Side-chain replacements in a nanobody against acyl carrier protein

The target was the acyl carrier protein of Persephonella marina.

Target sequence: MEERIKEIIADQLGIDVEQIKPESKFVDDLGADSLDVVELIMAFEEEFDVEIPDEDAEKIQTVGDVINYIKEKKGE

Starting nanobody, numbered sequentially rather than by an antibody scheme: QVQLVESGGGLVQPRGSLRLSCAASGFTSKPLLTSWYRQAPGKEREMVSTIDSIYGLKNYSDSVKGRFTISRDNAKNTVYLHMNSLKPEDTAVYYCNALSRRENPWGQGTQVTVSS

Predicted starting complex, target first:
Amino acid sequence: MEERIKEIIADQLGIDVEQIKPESKFVDDLGADSLDVVELIMAFEEEFDVEIPDEDAEKIQTVGDVINYIKEKKGE
Amino acid sequence: QVQLVESGGGLVQPRGSLRLSCAASGFTSKPLLTSWYRQAPGKEREMVSTIDSIYGLKNYSDSVKGRFTISRDNAKNTVYLHMNSLKPEDTAVYYCNALSRRENPWGQGTQVTVSS
């Protein structure tokens, strides 16, 4: 799960997966722009078959935030 | 009906200003990203600016940075493009595009002409 999340992020942002850490912020640290953010949210929803409402999405700022969100929605 | 309506285009003198509006209606899913593109005669359509609804991030092409500003009025479901310091090379038809989870429509375009 976490490895797949990192792969999706690396592919969308055009960065090395080794740069991605749980504390990495999508915008401030990884350089995501407005299109990147939208496409990442939609890619996570599709890959993991979850819904990420806009209210929840705006609170997801780090890689760790998205990992925890998906883990809670899928496996608890 | 899903619809994007651009307005605010016109003829303006160099170094002048215009404000374009993109009004959205009829979406079944709220737009996540709204973009302005432009197309000059004989050229490909190019991105001008984008704004997302999640973080409110704004992005600009290099050709308009520092001169154009994108903004969103959620109460009116409208995105604006404030164009300042206009140049003859900004002459184009300006189109808005919206991306939601279910729809990705284009507007009909609004002509901006900067006279030399």
């Amino acid at each position: 799960m976490e490895e797949r999340i990192k792969e999706i992020i690396a592919d969308q942002l055009g960065i090395d997966v080794e740069q991605i850490k749980p504390e990495s912020k999508f915008v401030d640290d990884l350089g995501a722009d407005s299109l990147d953010v939208v496409e990442l949210i939609m890619a996570f929803e599709e890959e993991f078959d979850v819904e990420i409402p806009d209210e929840d999405a705006e609170k997801i700022q780090t890689v760790g935030d998205v990992i925890n969100y998906i883990k809670e929605k899928k496996g608890e | 009906q899903v619809q994007l309506v651009e307005s605010g285009g016109g003829l303006v003198q160099p170094r002048g200003s215009l404000r374009l509006s993109c009004a959205a209606s009829g979406f079944t899913s709220k737009p996540l990203l709204t973009s302005w593109y432009r197309q000059a005669p004989g050229k490909e359509r190019e991105m001008v600016s984008t704004i997302d609804s999640i973080y409110g991030l704004k992005n600009y092409s290099d050709s308009v940075k520092g001169r154009f500003t994108i903004s969103r009025d959620n109460a009116k479901n409208t995105v604006y493009l404030h164009m300042n310091s206009l140049k003859p090379e900004d002459t184009a038809v300006y189109y808005c595009n919206a991306l939601s989870r279910r729809e990705n429509p284009w507007g009909q375009g609004t002509q901006v002409t900067v006279s030399s």

All structures and binding effects were computed with a model, and none was measured.

Step 1. Following L32R, D52A and S53K, the complex was predicted to bind about as well as with the starting design, which remained the reference. In the binder's CDR1, Leu32 had rested against target Val38 and Met42. Arginine kept Val38, formed salt bridges with target Glu45 and Asp54, and hydrogen-bonded to the backbone of target Ile52. In CDR2, Ala52 lay against target Ser34 as aspartate had, and Lys53 paired with target Asp54. However, binder Arg101 lost its own bonds to target Ile52 and Asp54, so part of the apparent gain may have been just an exchange of partners.

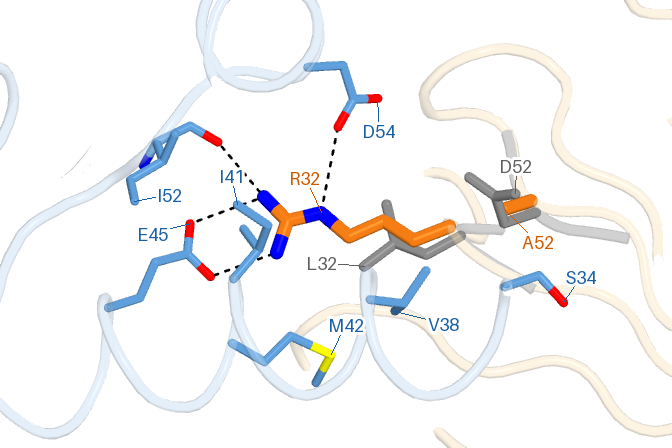
L32R and D52A near target Ser34, Val38, Glu45 and Asp54, with old side chains in gray, new ones in orange and target residues in blue. Here and below, any dashes link polar atoms that lie close in one sampled model; only those that persist from model to model count as bonds in the text.

Step 2. Together, L32I, D52S, I54M and L57F rendered the binder far less sticky toward the target in the model. In the reference, binder Ile54 had leaned on target Ala57 and Glu58, and binder Leu57 on target Val27, Asp33 and Ser34. The variant could not be placed reliably, so its contacts were unknown. Reshaping several hydrophobic side chains at once may have spoiled the fit.

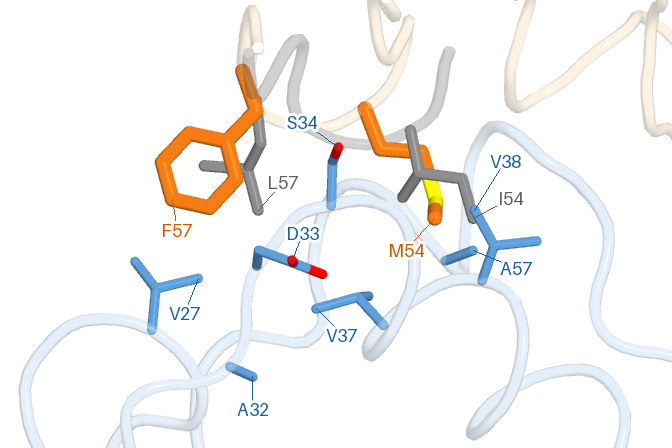
I54M and L57F with target Val27, Asp33, Ser34 and Ala57.

Step 3. I51V, D52E, Y55F and R101L — predicted call: far worse. Binder Tyr55 had contacted target Val27, Val37 and Glu58 and hydrogen-bonded to the backbone of target Ile60. Arg101, in CDR3, had paired with target Glu45 and Asp54. Phenylalanine lacks the hydroxyl and leucine the charge, which suggested a cause, but the model gave no trustworthy arrangement in which to check it.

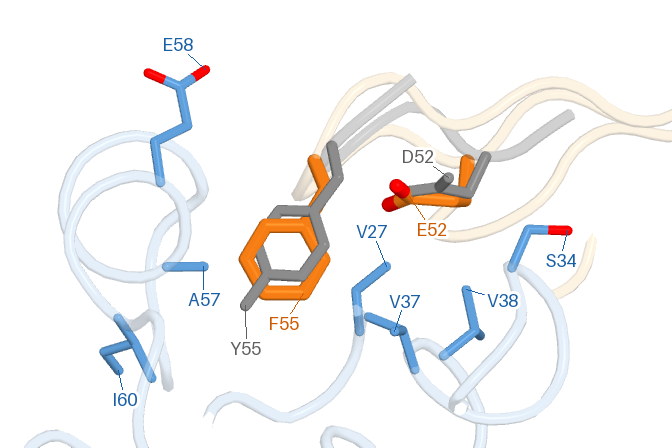
Y55F and D52E with target Val27, Ser34, Glu58 and Ile60.

Step 4. Following L99A, the complex showed impaired predicted binding. Leu99 in CDR3 had lain against target Met42, whereas alanine made no lasting contact. A new contact between binder Ile54 and target Val38 did not compensate. Position 99 probably needed a longer nonpolar side chain to reach the methionine.

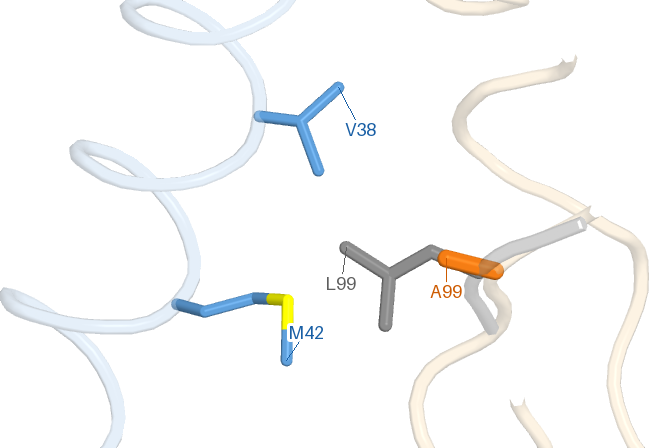
L99A beside target Val38 and Met42.

Step 5. The replacements K30P, T50D and S53K were predicted to make the binder stickier, and all were carried into a new reference. Binder Ser53 had only grazed target Asp54, while lysine formed a salt bridge with it. Binder Asp50 kept the hydrogen bond that threonine had made to target Ser34, and position 30 had no steady contact before or after. Elsewhere, binder Ile54 gained target Val38, and binder Asn59 lost its hold on target Asp33 and Ser34. The added charge pair, or a carboxylate accepting the serine's hydrogen bond, could have helped, but neither was tested alone.

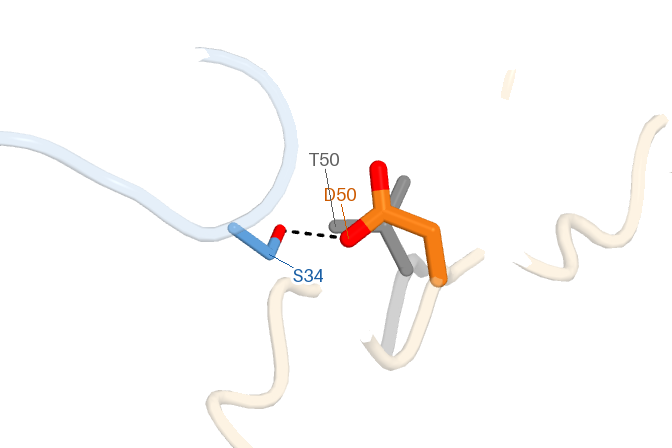
T50D beside target Ser34.

Step 6. L32R — predicted call: better, and this design became the reference. Binder residue 32 gave up target Met42 but stayed against Val38, adding salt bridges to Glu45 and Asp54 and a hydrogen bond to the target's Ile52 backbone. Binder Arg101 again released target Ile52 and Asp54 and settled against target Glu51. Arginine seemed to suit this border between nonpolar and acidic surface, having a hydrocarbon stem and a charged tip. It had brought no net gain in step 1, so the accompanying residues evidently mattered.

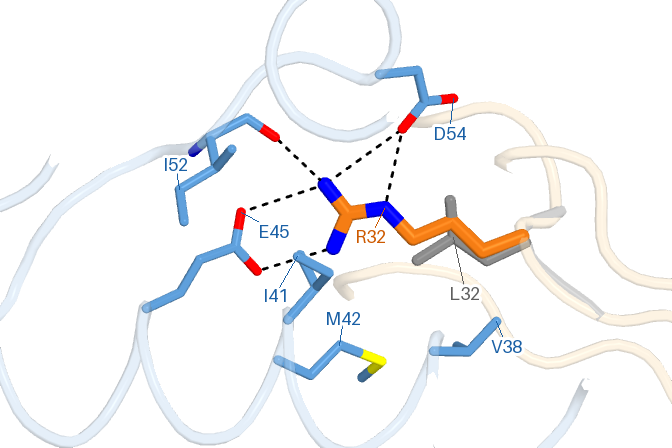
L32R among target Val38, Met42, Glu45, Ile52 and Asp54.

Step 7. Following R32K, the modelled complex showed weaker binding. Lysine kept target Val38 and the Asp54 salt bridge and regained Met42, but lost target Glu45 and the Ile52 backbone. Positive charge alone was apparently insufficient. Arginine's broad guanidinium group can bond in several directions over a span that lysine's compact amino group cannot cover.

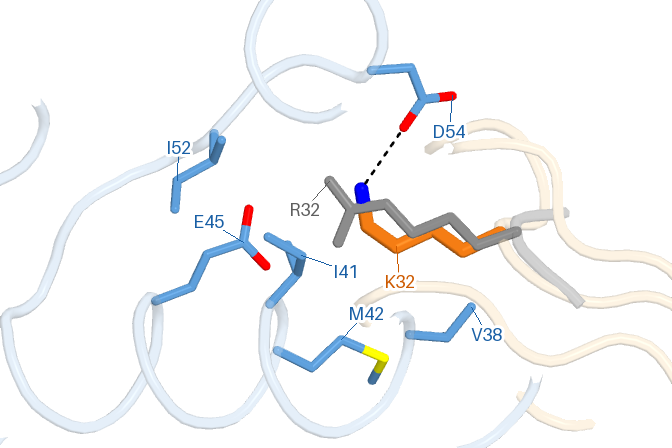
R32K among target Val38, Met42, Glu45, Ile52 and Asp54.

Step 8. Combined, R32Y, D52L, Y55W and N59T left the binder far less sticky by prediction. Binder Tyr32 retained only target Val38. In CDR2, Leu52 met target Val37 instead of Ser34, and Thr59 hydrogen-bonded to Ser34. Binder Trp55 reached target Gln61 and bonded to the backbone of Glu58 in place of Ile60. These new contacts did not rescue the design, perhaps because the arginine's polar network was gone.

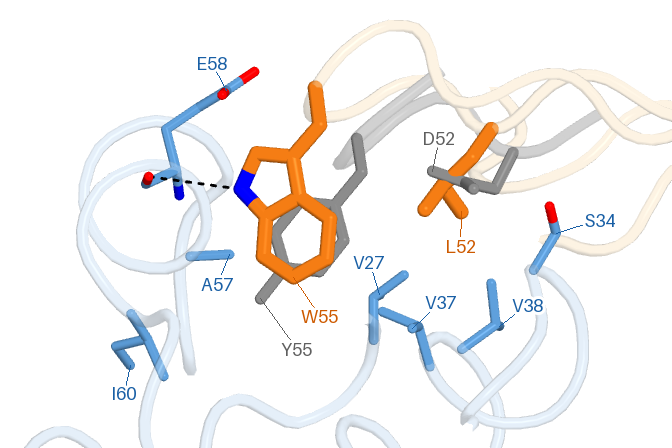
Y55W and D52L with target Ser34, Val37, Glu58 and Ile60.

Step 9. R32K, D52G, N59Q and L99F — computed call: far worse. Binder Lys32 again missed target Glu45 and Ile52, and neither Gly52 nor Phe99 of the binder stayed in touch with the target. Binder Gln59 engaged target Asp33 and Ser34, but binder Leu33 slipped off target Val38. The lysine, already unfavorable alone, probably explained part of the drop.

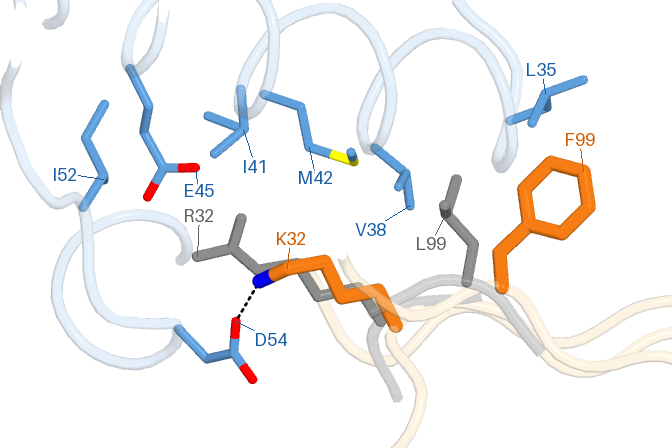
R32K and L99F with target Val38, Met42, Glu45 and Asp54.

Step 10. Following R32M, D52Y, I54R and R101H, predicted binding was severely impaired. No dependable complex emerged, so only the old contacts offered clues. The binder lost both arginines that had faced target Glu45, Glu51 and Asp54, and acquired a charge where its Ile54 had touched the nonpolar target residues Ile41 and Ala57. Either change could have been costly.

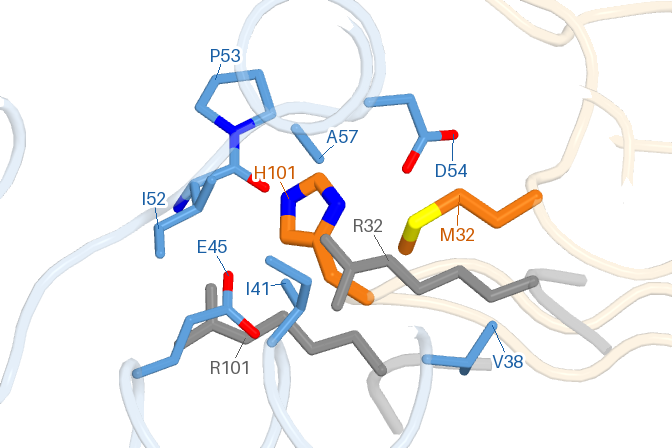
R101H and R32M with target Val38, Glu45, Ile52 and Asp54.

Step 11. On its own, D50L rendered the binder less sticky in the model. Leucine at this CDR2 position touched target Ser34, but its side chain could not hydrogen-bond as aspartate had. Binder Asp52, Leu57 and Asn59 picked up hydrogen bonds to that serine without making up the loss. A polar partner at position 50 itself thus appeared to matter.

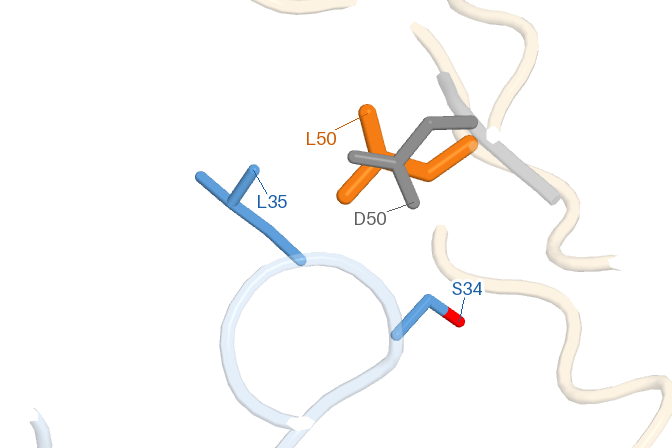
D50L beside target Ser34 and Leu35.

Step 12. D50T, D52A, Y55G and K58P — predicted call: far worse. The model found no convincing placement for this variant. Glycine removed the binder's Tyr55 ring from target Val27, Val37 and Glu58, along with its bond to Ile60. Binder Lys58 had hardly met the target, but proline there may have distorted CDR2.

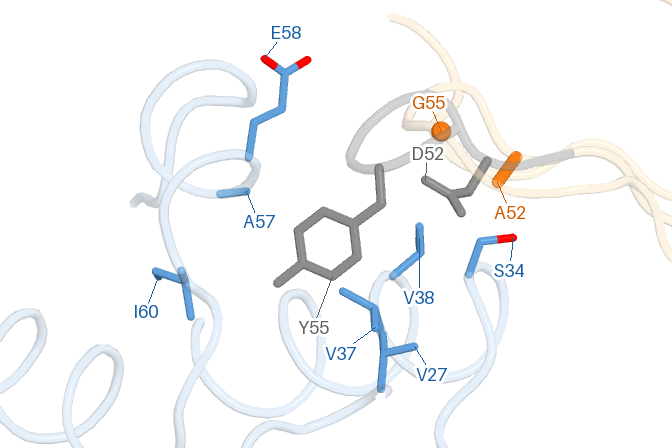
Y55G and D52A with target Val27, Ser34, Val37, Glu58 and Ile60.

Step 13. Following D52Y, L57T and N59K, the complex was expected to bind much more weakly. All three binder positions had been near target Ser34, with Leu57 also covering target Val27 and Val37. The new geometry was too uncertain to read. Crowding by tyrosine and poorer nonpolar cover by threonine were both plausible causes.

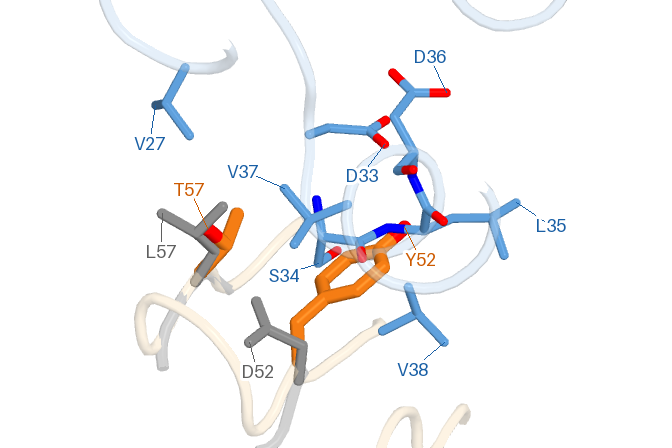
L57T and D52Y, with the variant laid onto the reference's pose, near target Val27, Asp33, Ser34 and Val37.

Step 14. The single replacement I54V was predicted to make the binder less sticky. In the reference, binder Ile54 had reached target Ile41, Ala57 and Glu58, and valine kept only Ala57. Valine is shorter by one carbon, so it probably filled this part of the interface less completely.

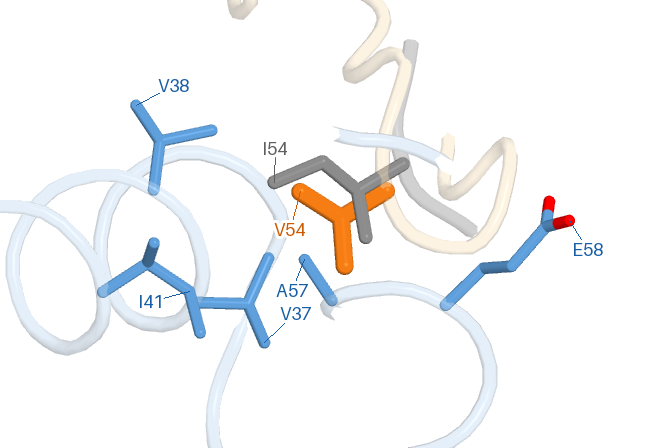
I54V among target Val37, Ile41, Ala57 and Glu58.

Step 15. D50S, L57T and L99I — computed call: far worse. Binder Ser50 lost the hydrogen bond to target Ser34, and binder Thr57 merely brushed that serine, leaving target Val27 and Val37. Binder Ile99 still met target Met42. Ser34 also lost binder Leu33, though it gained a bond from binder Asn59. The contacts pointed toward the CDR2 replacements, without separating them.

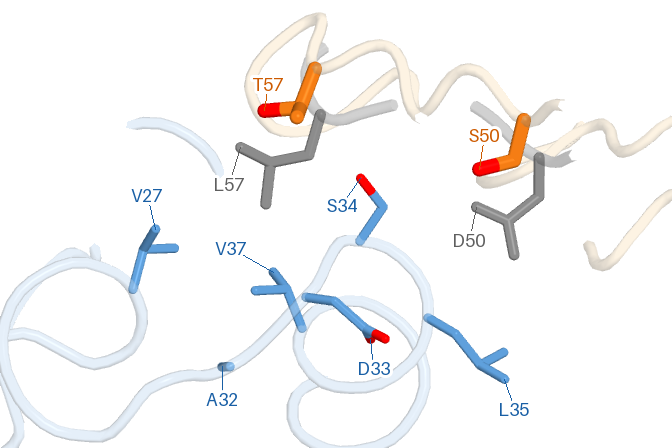
L57T and D50S with target Val27, Asp33, Ser34 and Val37.

Step 16. Following P31I, D52A, I54V and G56D, the complex showed improved predicted binding, and all four were kept. Binder Ile31 only skimmed target Asp54, binder Ala52 stayed against target Ser34, and binder Asp56 made no stable contact. Binder Val54 touched target Val37 and Ala57, giving up Ile41 and Glu58. Binder Tyr55 left target Val37 and gained a hydrogen bond from its own backbone to Glu58. These contacts did not clearly explain the gain. Since I54V alone had been unfavorable, its companions may have outweighed it or reseated the loop.

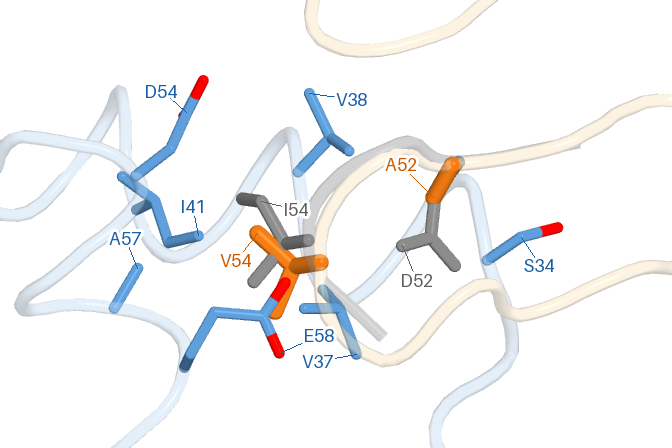
I54V and D52A with target Ser34, Val37, Ile41, Ala57 and Glu58.

The design from step 16 was the best overall, with predicted binding far better than at the start and a confidently modelled interface. It carried K30P, P31I, L32R, T50D, D52A, S53K, I54V and G56D.

Final sequence: QVQLVESGGGLVQPRGSLRLSCAASGFTSPIRLTSWYRQAPGKEREMVSDIAKVYDLKNYSDSVKGRFTISRDNAKNTVYLHMNSLKPEDTAVYYCNALSRRENPWGQGTQVTVSS

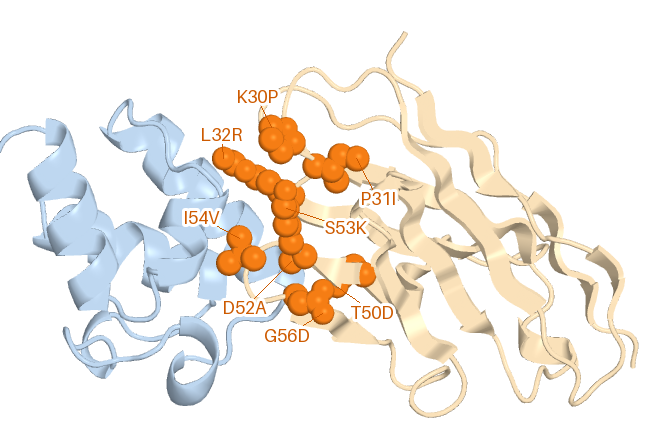
The final complex, with the target in pale blue, the binder in pale orange and side chains that differ from the start as orange spheres.

Against the target's acidic Glu45, Glu51 and Asp54, the predictions favored positive charge. The clearest case was arginine at binder position 32, which outperformed both leucine and lysine, with binder Lys53 and Arg101 supplying further salt bridges. Around target Ser34, they favored a hydrogen-bonding aspartate over leucine at binder position 50 and accommodated a small alanine at 52. Nonpolar side chains carried much of the rest: binder Leu33 on target Leu35 and Val38, binder Leu99 on target Met42, and binder Tyr55 and Leu57 on target Val27, with the tyrosine also bonding to the target backbone.

The predictions argued against shortening binder Leu99 to alanine, and favored valine at binder position 54 only in the company of other replacements. Every variant that replaced binder Tyr55, Leu57 or Arg101, or put a bulkier residue at 52, fared far worse. Those changes looked best avoided, although each came with others and its own cost remained unknown.